Reading a nanobody's interface on a helical target site

The most distinctive residue of this site was an arginine: a positive charge on a helix, with greasy side chains close by. A binder here had to satisfy that charge and also cover the oily surface around it. The target was the beta subunit of a bacterial DNA-directed RNA polymerase, the enzyme that copies DNA into RNA, and the chain used may be only one domain of it. Everything below, structures and outcomes alike, was computed by a model and not measured at the bench.

Target sequence: MPEHHRPIRRPTRSFDNIVGSHDPAEETRIAHATASALLTRVRADDSGESADRLVAFTAEHGIDEIAELWSKAPSRTLPGALWRLYVLQLAIHGDPQTAALLYERGRVELASADAVVAGAPVPADPDELVVLIDAILHGAFRGDFAVALDRAAAFCRVQASGATHVADDYEATEPQRASELTTRALRLSSYAQDLSASAVLWRIDGLV

The binder was a nanobody, numbered sequentially along the chain shown.

Starting binder sequence: EVQLVESGGGLVQAGGSLRLSCVASGITSDLVLMAWYRQPPGNERDWVATILGDFGFYADSVKGRFTVSRDNAKNTLYLQMNSLEPEDTATYYCWDVLSDIWGQGTLVTVSS

In silico complex, binder last:
């Protein structure tokens, strides 16, 4: 591992200036091609080392230039799904304390209804929650991709439920905090819907 | 063992061109996600370009002048550098992101 390394330092417009294209249709084509190339390469490595390195890199270094390209893709496409997995991982790694609070609260509300998490460890603390999201990402790169998308969607549903209930708890006493949590819950619910829809599309060879 | 070896560096006059090569050897390299970085004398290593699949991404300072490409048959990553400026003087490194392997670098010196 290099001693001092930031593999990606992003000028504002790096992705936009490839081949001089600012055409949204061309950006979409490039997003799809790059997402497909990355996923195919990582999943072809039977050892799993490439998947492990990719998960470690996104947790430590980020893939901001590629992620920015994918952020512009339609939500229910391969690059759109990969972008949402990346954003979810960054959010959990960036504030594992809050993520753990929301997960615990939402799990209480959803425990019997969301069987996808039944076989996963019950996180005892923020560090175990980070392990959980990283394991979901490992599944996306090493296992059944549609199952990993469904697990990520379920993770988002638990987080959204937790955010909703914590927001309700603070409504009278901390209305700005309640508003922020409500916005987060809506975003997480949207992610859950998009990731679940992407899993369906993947199973019918339609996530492009 | 996976290795990356850069070559093609040297002394060139401002306005000139160079093509750097990064030859990969070993059983795990396939050049899908590769990058070029450069370290100017006395400075930190800066990102120059990344290739993912067949598509290149570039730092603003080199856009339009540099082109990254690959030849999978030769297991080689290229950086074509045109319209070189003295500010491009640096040691250039290639990096296989998914293997976390760096080359040892090749020096480019651009004289006024």
């Amino acid at each position: 591992m290099p001693e001092h390394h930031r593999p990606i330092r992003r000028p504002t417009r790096s992705f936009d200036n490839i081949v001089g294209s600012h055409d949204p249709a061309e950006e979409t084509r490039i997003a799809h091609a790059t997402a497909s190339a990355l996923l195919t390469r990582v999943r072809a490595d039977d050892s799993g080392e490439s998947a492990d390195r990719l998960v470690a890199f996104t947790a430590e270094h980020g893939i901001d230039e590629i992620a920015e390209l994918w952020s512009k893709a339609p939500s229910r496409t391969l690059p759109g799904a990969l972008w949402r997995l990346y954003v979810l991982q960054l959010a959990i790694h960036g504030d594992p304390q809050t993520a753990a609070l929301l997960y615990e609260r939402g799990r209480v509300e959803l425990a019997s209804a969301d069987a996808v998490v039944a076989g996963a460890p019950v996180p005892a603390d923020p560090d175990e929650l980070v392990v959980l999201i990283d394991a979901i990402l490992h599944g996306a790169f090493r296992g059944d991709f549609a199952v990993a998308l469904d697990r990520a969607a379920a993770f988002c549903r638990v987080q959204a439920s937790g955010a909703t209930h914590v927001a309700d708890d603070y409504e009278a006493t901390e209305p700005q905090r309640a508003s922020e949590l409500t916005t987060r819950a809506l975003r997480l619910s949207s992610y859950a819907q998009d990731l679940s829809a992407s899993a369906v599309l993947w199973r019918i060879d339609g996530l492009v | 063992e996976v290795q990356l070896v850069e070559s093609g560096g040297g002394l060139v006059q401002a306005g000139g061109s160079l093509r750097l090569s990064c030859v990969a050897s070993g059983i795990t390299s396939d050049l899908v996600l590769m990058a070029w970085y450069r370290q100017p004398p006395g400075n930190e290593r800066d990102w120059v370009a990344t290739i993912l699949g067949d598509f290149g991404f570039y730092a603003d300072s080199v856009k339009g002048r540099f082109t990254v490409s690959r030849d999978n048959a030769k297991n080689t990553l290229y950086l074509q550098m045109n319209s070189l400026e003295p500010e491009d003087t640096a040691t250039y490194y290639c990096w296989d992101v998914l293997s976390d392997i760096w080359g040892q670098g090749t020096l480019v010196t651009v004289s006024s």

The arginine was the target's R41. In the starting model, the binder's D30 and V32 (CDR1) and L98 (CDR3) all lay against it. In CDR2, the binder's L52 sat on the target's T34, L38 and I66, with F55 and F57 nearby. In CDR3, W95 and V97 covered the target's F57. Each variant below was compared with the parent, the best design so far. Try to guess each outcome before reading on.

1. The first variant carried three mutations: D to W at position 30, G to F at position 53 and D to E at position 100. In the parent, D30 formed a salt bridge with the target's R41, while G53 and D100 made only slight contact, with A37 and R53 respectively. Predicted affinity was lower, and the parent was kept. The binder settled in a different pose. W30 now lay on A37, F53 covered F15, T34, A37, L38 and I66, and E100 formed a salt bridge with R53. Those new contacts did not make up the difference. Losing the charge pair between D30 and R41 may have been part of the cost, though the three mutations cannot be separated.

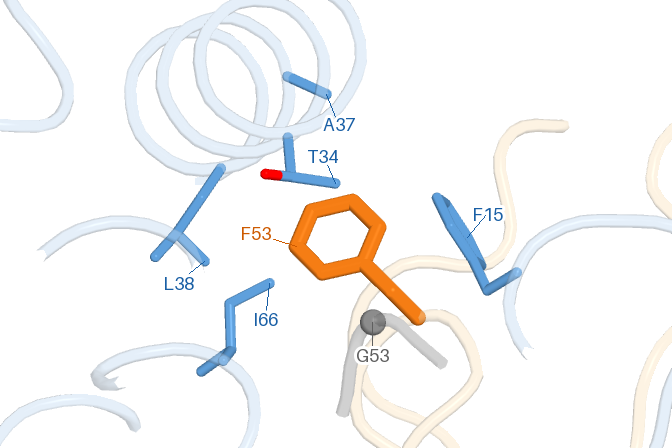
Close-up of G53F, with the old side chain in gray, the new one in orange and the target's F15, T34, A37, L38 and I66 in blue; the old binder is laid onto the new pose. Throughout, dashed lines are the polar contacts of just the one model drawn; only those that persist from model to model count as bonds in the text.

2. The next variant placed phenylalanine at three positions: L to F at 52, Y to F at 58 and S to F at 99. L52 was well packed against the target's T34, L38 and I66. Y58 lightly touched S14 and I18, and S99 lightly touched R53. Predicted affinity was far lower, so the parent stayed. The model gave no reliable placement for the variant, which leaves no new contacts to read. The larger ring at 52 may have fitted poorly where leucine had been, but nothing here isolates that mutation.

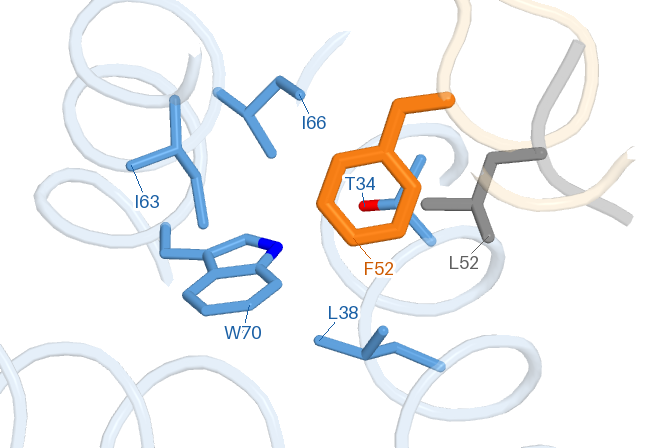
Close-up of L52F, with the target's T34, L38, I63, I66 and W70.

3. This variant combined T to I at position 28, F to Y at position 55 and S to G at position 99. T28 had slight contact with the target's R41, and S99 with R53. F55 did more, packing against R29, I30, A33 and T34. Predicted affinity was higher, and the variant became the new parent. The pose shifted a little. I28 had no lasting contact, Y55 kept I30, A33 and T34 but not R29, and G99 still only grazed R53. The contacts do not explain the gain, and it cannot be assigned to any one of the three.

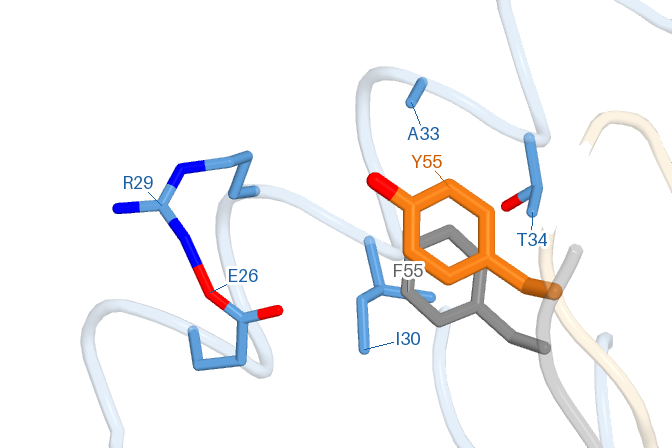
Close-up of F55Y, with the target's E26, R29, I30, A33 and T34.

4. A single mutation followed: G to D at position 99, in CDR3, where the glycine had only grazed the target's R53. Predicted affinity was higher again, and D99 was carried forward. The new aspartate formed a salt bridge with R41. With a shift in pose, D30 also paired with R41, and the binder's F57 now packed on T34. Because this mutation was made alone, the gain belongs to it. The likely reason is charge: a negative side chain suits a positive arginine.

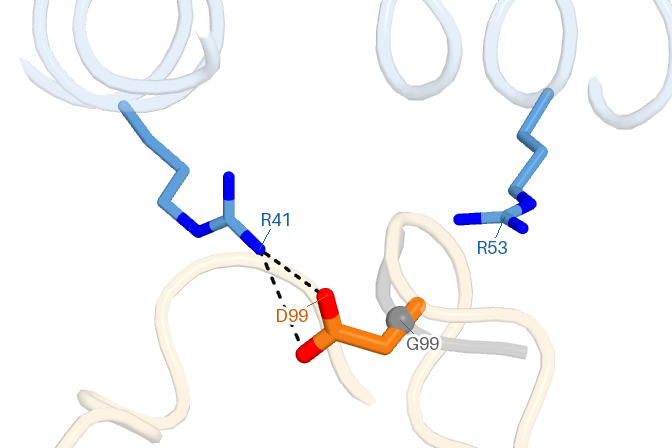
Close-up of G99D, with the target's R41 and R53.

5. Three hydrophobic positions were changed next: V to T at 32, F to L at 57 and V to I at 97. V32 packed on the target's A37 and R41. The binder's F57 covered T34, E65, I66 and L69, and V97 lay on the target's own F57. Predicted affinity was far lower, and the parent was retained. T32 had only light contact with A37 and R41, L57 kept just E65 and I66, and I97 held its place on the target's F57. Elsewhere, Y37 gained a hydrogen bond to H61, but D30 lost its salt bridge with R41 and Y55 no longer packed on A33. The smaller L57 and more polar T32 probably covered the oily surface less well, though their shares are unknown.

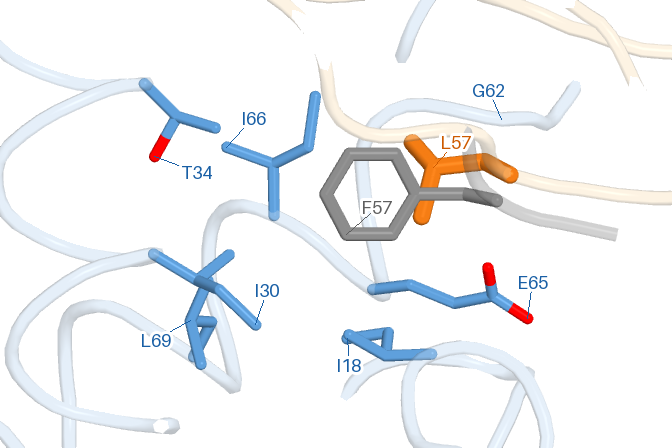
Close-up of F57L, with the target's I18, I30, T34, G62, E65, I66 and L69.

6. Here T became F at position 50, and D became N at position 100. T50, in CDR2, made slight contact with the target's G62 and I66, while D100 packed on R53. Predicted affinity was lower, and neither mutation was kept. F50 now packed on I66, N100 still packed on R53, and the pose shifted. On contacts alone the variant looked no poorer than its parent, so they do not account for the drop.

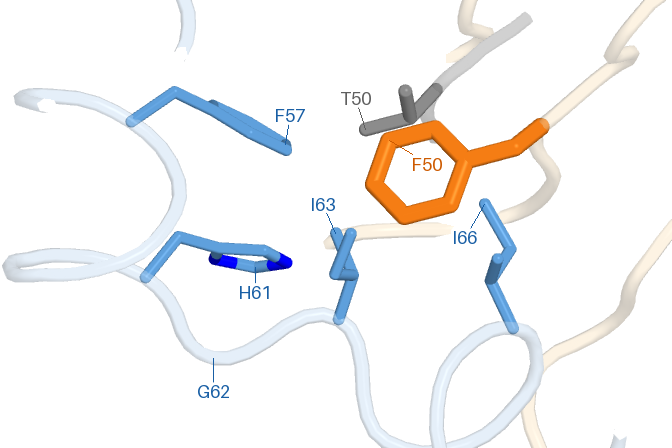
Close-up of T50F, with the target's F57, H61, G62, I63 and I66.

7. Three charged residues came in together: L to R at 52, Y to R at 55 and L to E at 98. L52 packed on the target's T34, L38 and I66. Y55 packed on I30, A33 and T34 and hydrogen-bonded to R29. L98 packed on R41, V42 and L54, and its backbone hydrogen-bonded to R53. Predicted affinity was far lower, and the parent stood. No trustworthy pose emerged. Charged side chains are costly to bury against a greasy surface, which probably contributed, but the three were not tested apart.

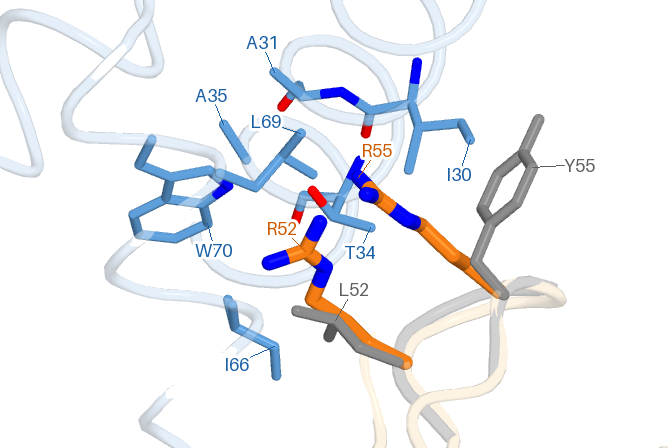
Close-up of L52R and Y55R, with the target's I30, A31, T34, A35, I66, L69 and W70; the variant is laid onto the parent's pose.

8. Position 52 was then changed alone, from L to G. The leucine's partners were still the target's T34, L38 and I66. Predicted affinity was far lower, and L52 remained. Once more the model offered no dependable pose. This result can be pinned on one residue: glycine has no side chain to fill the space, so the loss of hydrophobic packing is the likely cause.

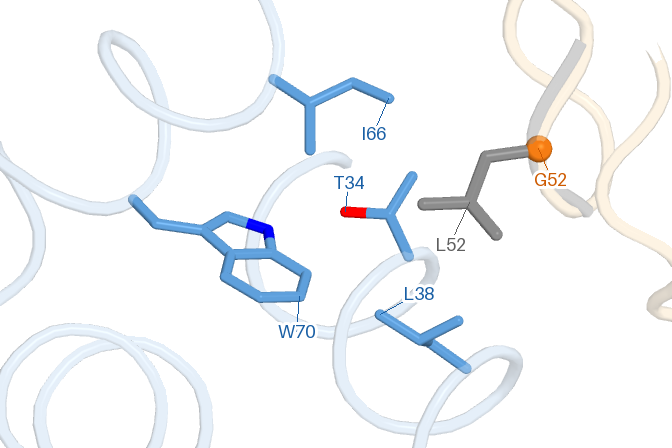
Close-up of L52G, with the target's T34, L38, I66 and W70; the variant is laid onto the parent's pose.

9. Another single mutation took T to N at position 50, where the threonine lightly touched the target's G62 and I66. Predicted affinity was about the same, and the parent was not replaced. The N50 side chain made a hydrogen bond to the backbone of G62. That extra bond brought no visible benefit in the prediction, perhaps because a polar contact adds little beside the greasy I66.

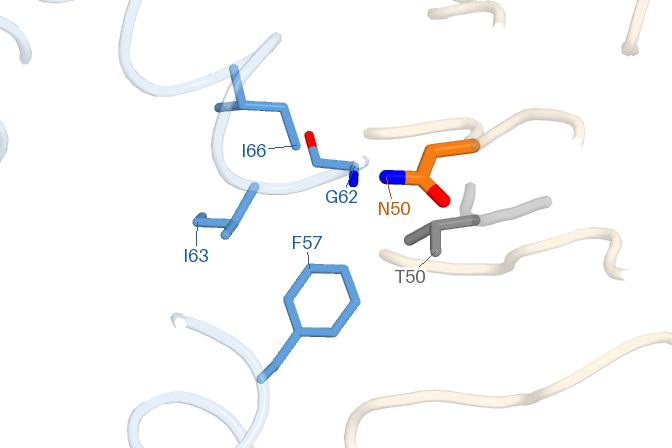
Close-up of T50N, with the target's F57, G62, I63 and I66.

10. This variant introduced two tyrosines, L to Y at position 52 and F to Y at position 57. L52 packed on the target's T34, L38 and I66, and the binder's F57 on T34, E65, I66 and L69. Predicted affinity was far lower, so both original residues stayed. The pose could not be trusted, and no new contacts can be described. Each tyrosine brought a polar hydroxyl to a largely oily surface, a plausible but unproven cause.

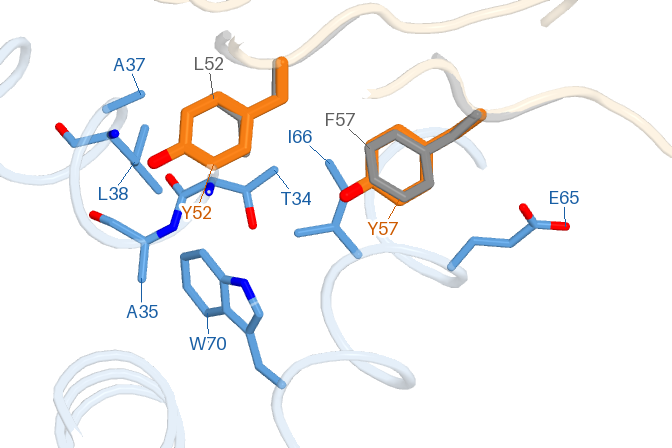
Close-up of F57Y and L52Y, with the target's T34, A35, A37, L38, E65, I66 and W70; the variant is laid onto the parent's pose.

11. Two mutations came together: T to L at position 50 and D to G at position 100. T50 had slight contact with the target's G62 and I66, and D100 packed on R53. Predicted affinity was higher, and the variant became the parent. L50 packed on I66, while G100 only brushed R53. As the pose shifted, the backbone of L98 gained a hydrogen bond to S50, and the binder's F57 lost T34. A greasy leucine suits a greasy isoleucine, which may have helped, but this variant alone cannot divide the credit.

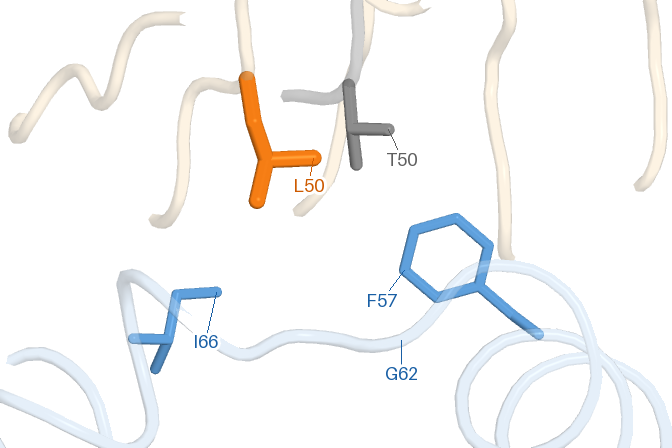
Close-up of T50L, with the target's F57, G62 and I66.

12. Position 100 was next changed alone, from G back to D, with L50 left in place. The glycine had only brushed the target's R53. Predicted affinity was lower, and G100 was kept. D100 again packed on R53, so more contact came with a weaker prediction, and the contacts do not say why. The comparison does show that, beside L50, the model favored glycine over aspartate here.

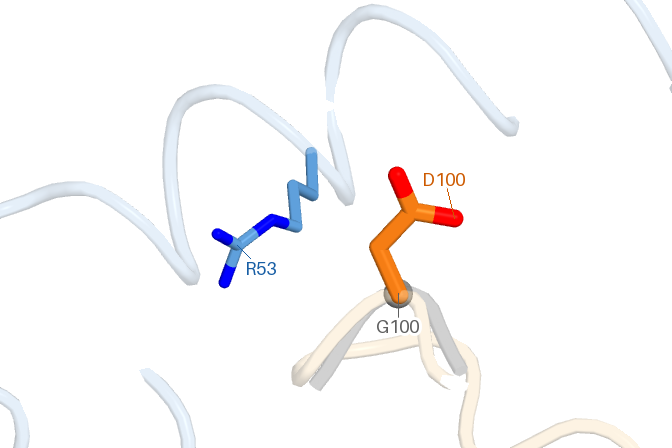
Close-up of G100D, with the target's R53.

13. In CDR1, V became W at position 32. The valine packed on the target's A37 and R41. Predicted affinity was far lower, and the valine stayed. The model found no reliable pose. Since nothing else changed, the tryptophan was responsible, and its much greater size is the likely problem.

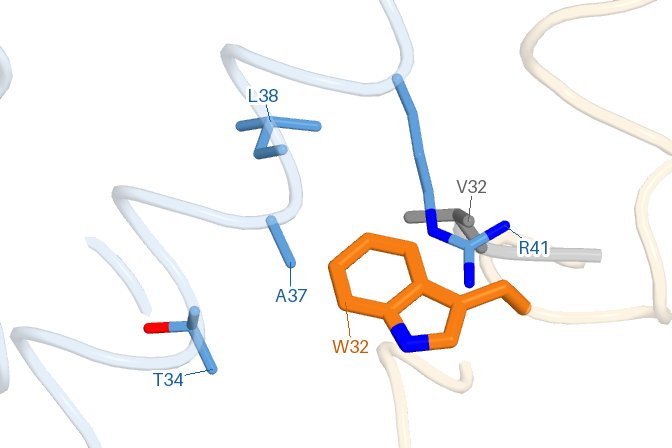
Close-up of V32W, with the target's T34, A37, L38 and R41.

14. Three mutations were combined: D to N at 30, L to Y at 50 and F to V at 57. D30 held a salt bridge with the target's R41, L50 packed on I66, and the binder's F57 packed on E65, I66 and L69. Predicted affinity was lower, and the parent was unchanged. N30 had only light contact with R41, Y50 packed on the target's F57 and I66, and V57 kept E65 and I66 but not L69. With the shift in pose, Y55 gained I66 and L69 but lost T34, and W47 lost E65. Asparagine carries no charge to pair with the arginine, which may explain part of the drop.

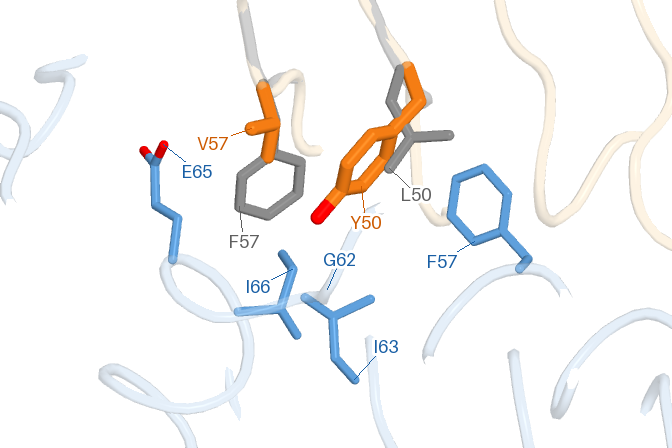
Close-up of F57V and L50Y, with the target's F57, G62, I63, E65 and I66; the old binder is laid onto the new pose.

15. This variant paired D to G at position 54 with Y to S at position 58, both in CDR2. D54 had no lasting contact with the target, while Y58 packed on D16. Predicted affinity was about the same, and the parent was retained. G54 also made no lasting contact, and S58 only grazed S14. The packing of Y58 on D16 therefore seemed to matter little to the prediction.

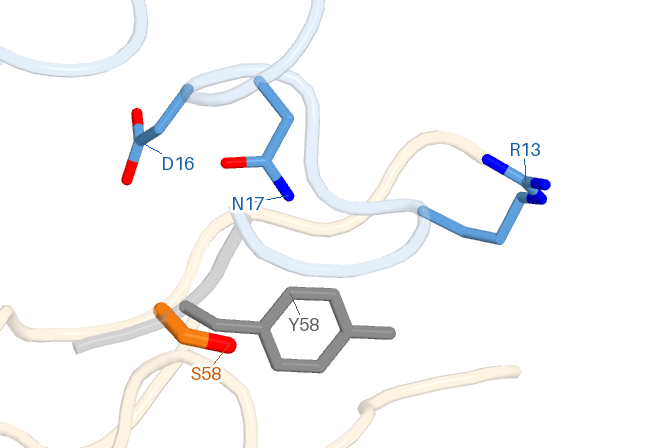
Close-up of Y58S in the variant with D54G, with the target's R13, D16 and N17.

16. The same two mutations, D54G and Y58S, returned with a third, G to A at position 53. In the parent, G53 and D54 had no lasting contact, and Y58 packed on the target's D16. Predicted affinity was again about the same, and nothing was carried forward. A53 packed on T34, G54 stayed free of the target, and S58 lightly touched N17 and E65. The pose shifted and V32 lost A37, a change that may have offset the small gain at 53.

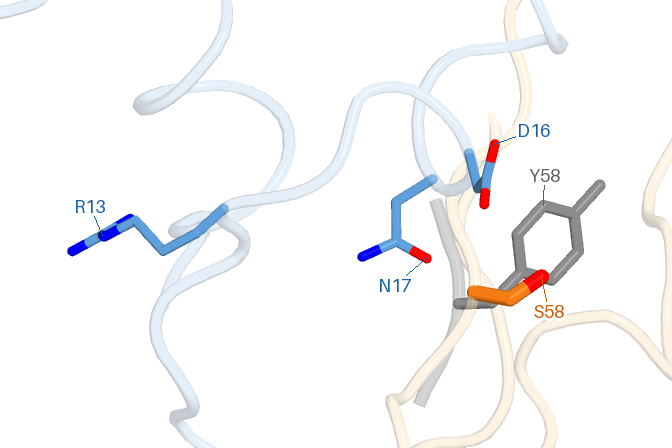
Close-up of Y58S in the variant with G53A and D54G, with the target's R13, D16 and N17.

17. Finally, Y became H at position 55, where the tyrosine packed on the target's I30 and T34. Predicted affinity was about the same, and the tyrosine remained. H55 packed on the same two residues despite a shift in pose. Both side chains are aromatic rings with some polar character, which may be why the exchange was nearly neutral.

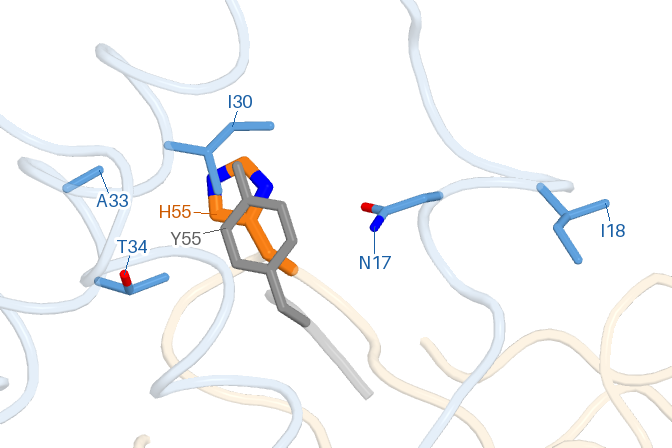
Close-up of Y55H, with the target's N17, I18, I30, A33 and T34.

The best design overall was the variant from paragraph 11, which carried T28I, T50L, F55Y, S99D and D100G relative to the start. Its predicted affinity was far higher than that of the starting binder, and the model was confident of its interface.

Final binder sequence: EVQLVESGGGLVQAGGSLRLSCVASGIISDLVLMAWYRQPPGNERDWVALILGDYGFYADSVKGRFTVSRDNAKNTLYLQMNSLEPEDTATYYCWDVLDGIWGQGTLVTVSS

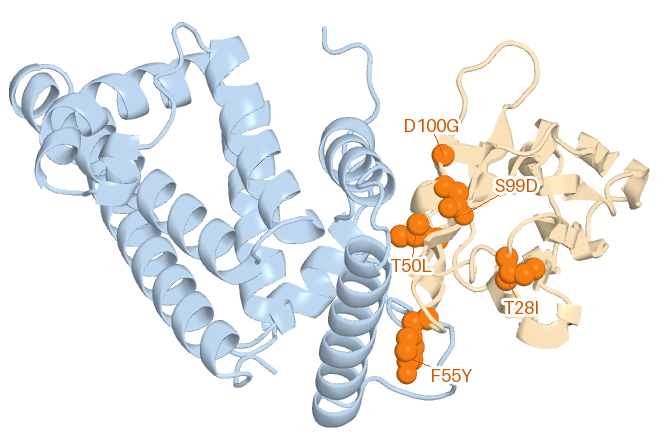
The whole final complex, with the target in pale blue, the binder in pale orange and the side chains that differ from the start shown as orange spheres.

What did this target want from a binder, according to the predictions? First, they favored negative charge facing the target's R41. D99 earned its place alone, and D30 paired with the same arginine; both variants that replaced D30 fell, though always with other mutations present. Second, they favored a leucine at 52, set against T34, L38 and I66. Glycine alone was far worse there, and variants with phenylalanine, tyrosine or arginine fell just as badly in combination. Third, they favored a compact hydrophobic residue at 32, where tryptophan alone was very costly.

Other lessons are less certain. Phenylalanine at 57 looked worth keeping, since leucine, tyrosine and valine all appeared in weaker variants, but never alone. At 50, leucine was part of a gain, asparagine was neutral, and the aromatic residues came only in weaker combinations. At 55, tyrosine and histidine were nearly equal, while arginine appeared in a failed combination. L98 is best left hydrophobic, on similarly shared evidence. At 100, glycine was preferred to aspartate, although aspartate made more contact with R53. Positions 54 and 58 tolerated change.

The predictions therefore advise against burying charge in the oily patch, forcing bulk into 32, or trimming 52. They also caution against counting contacts: several variants gained them without gaining predicted affinity.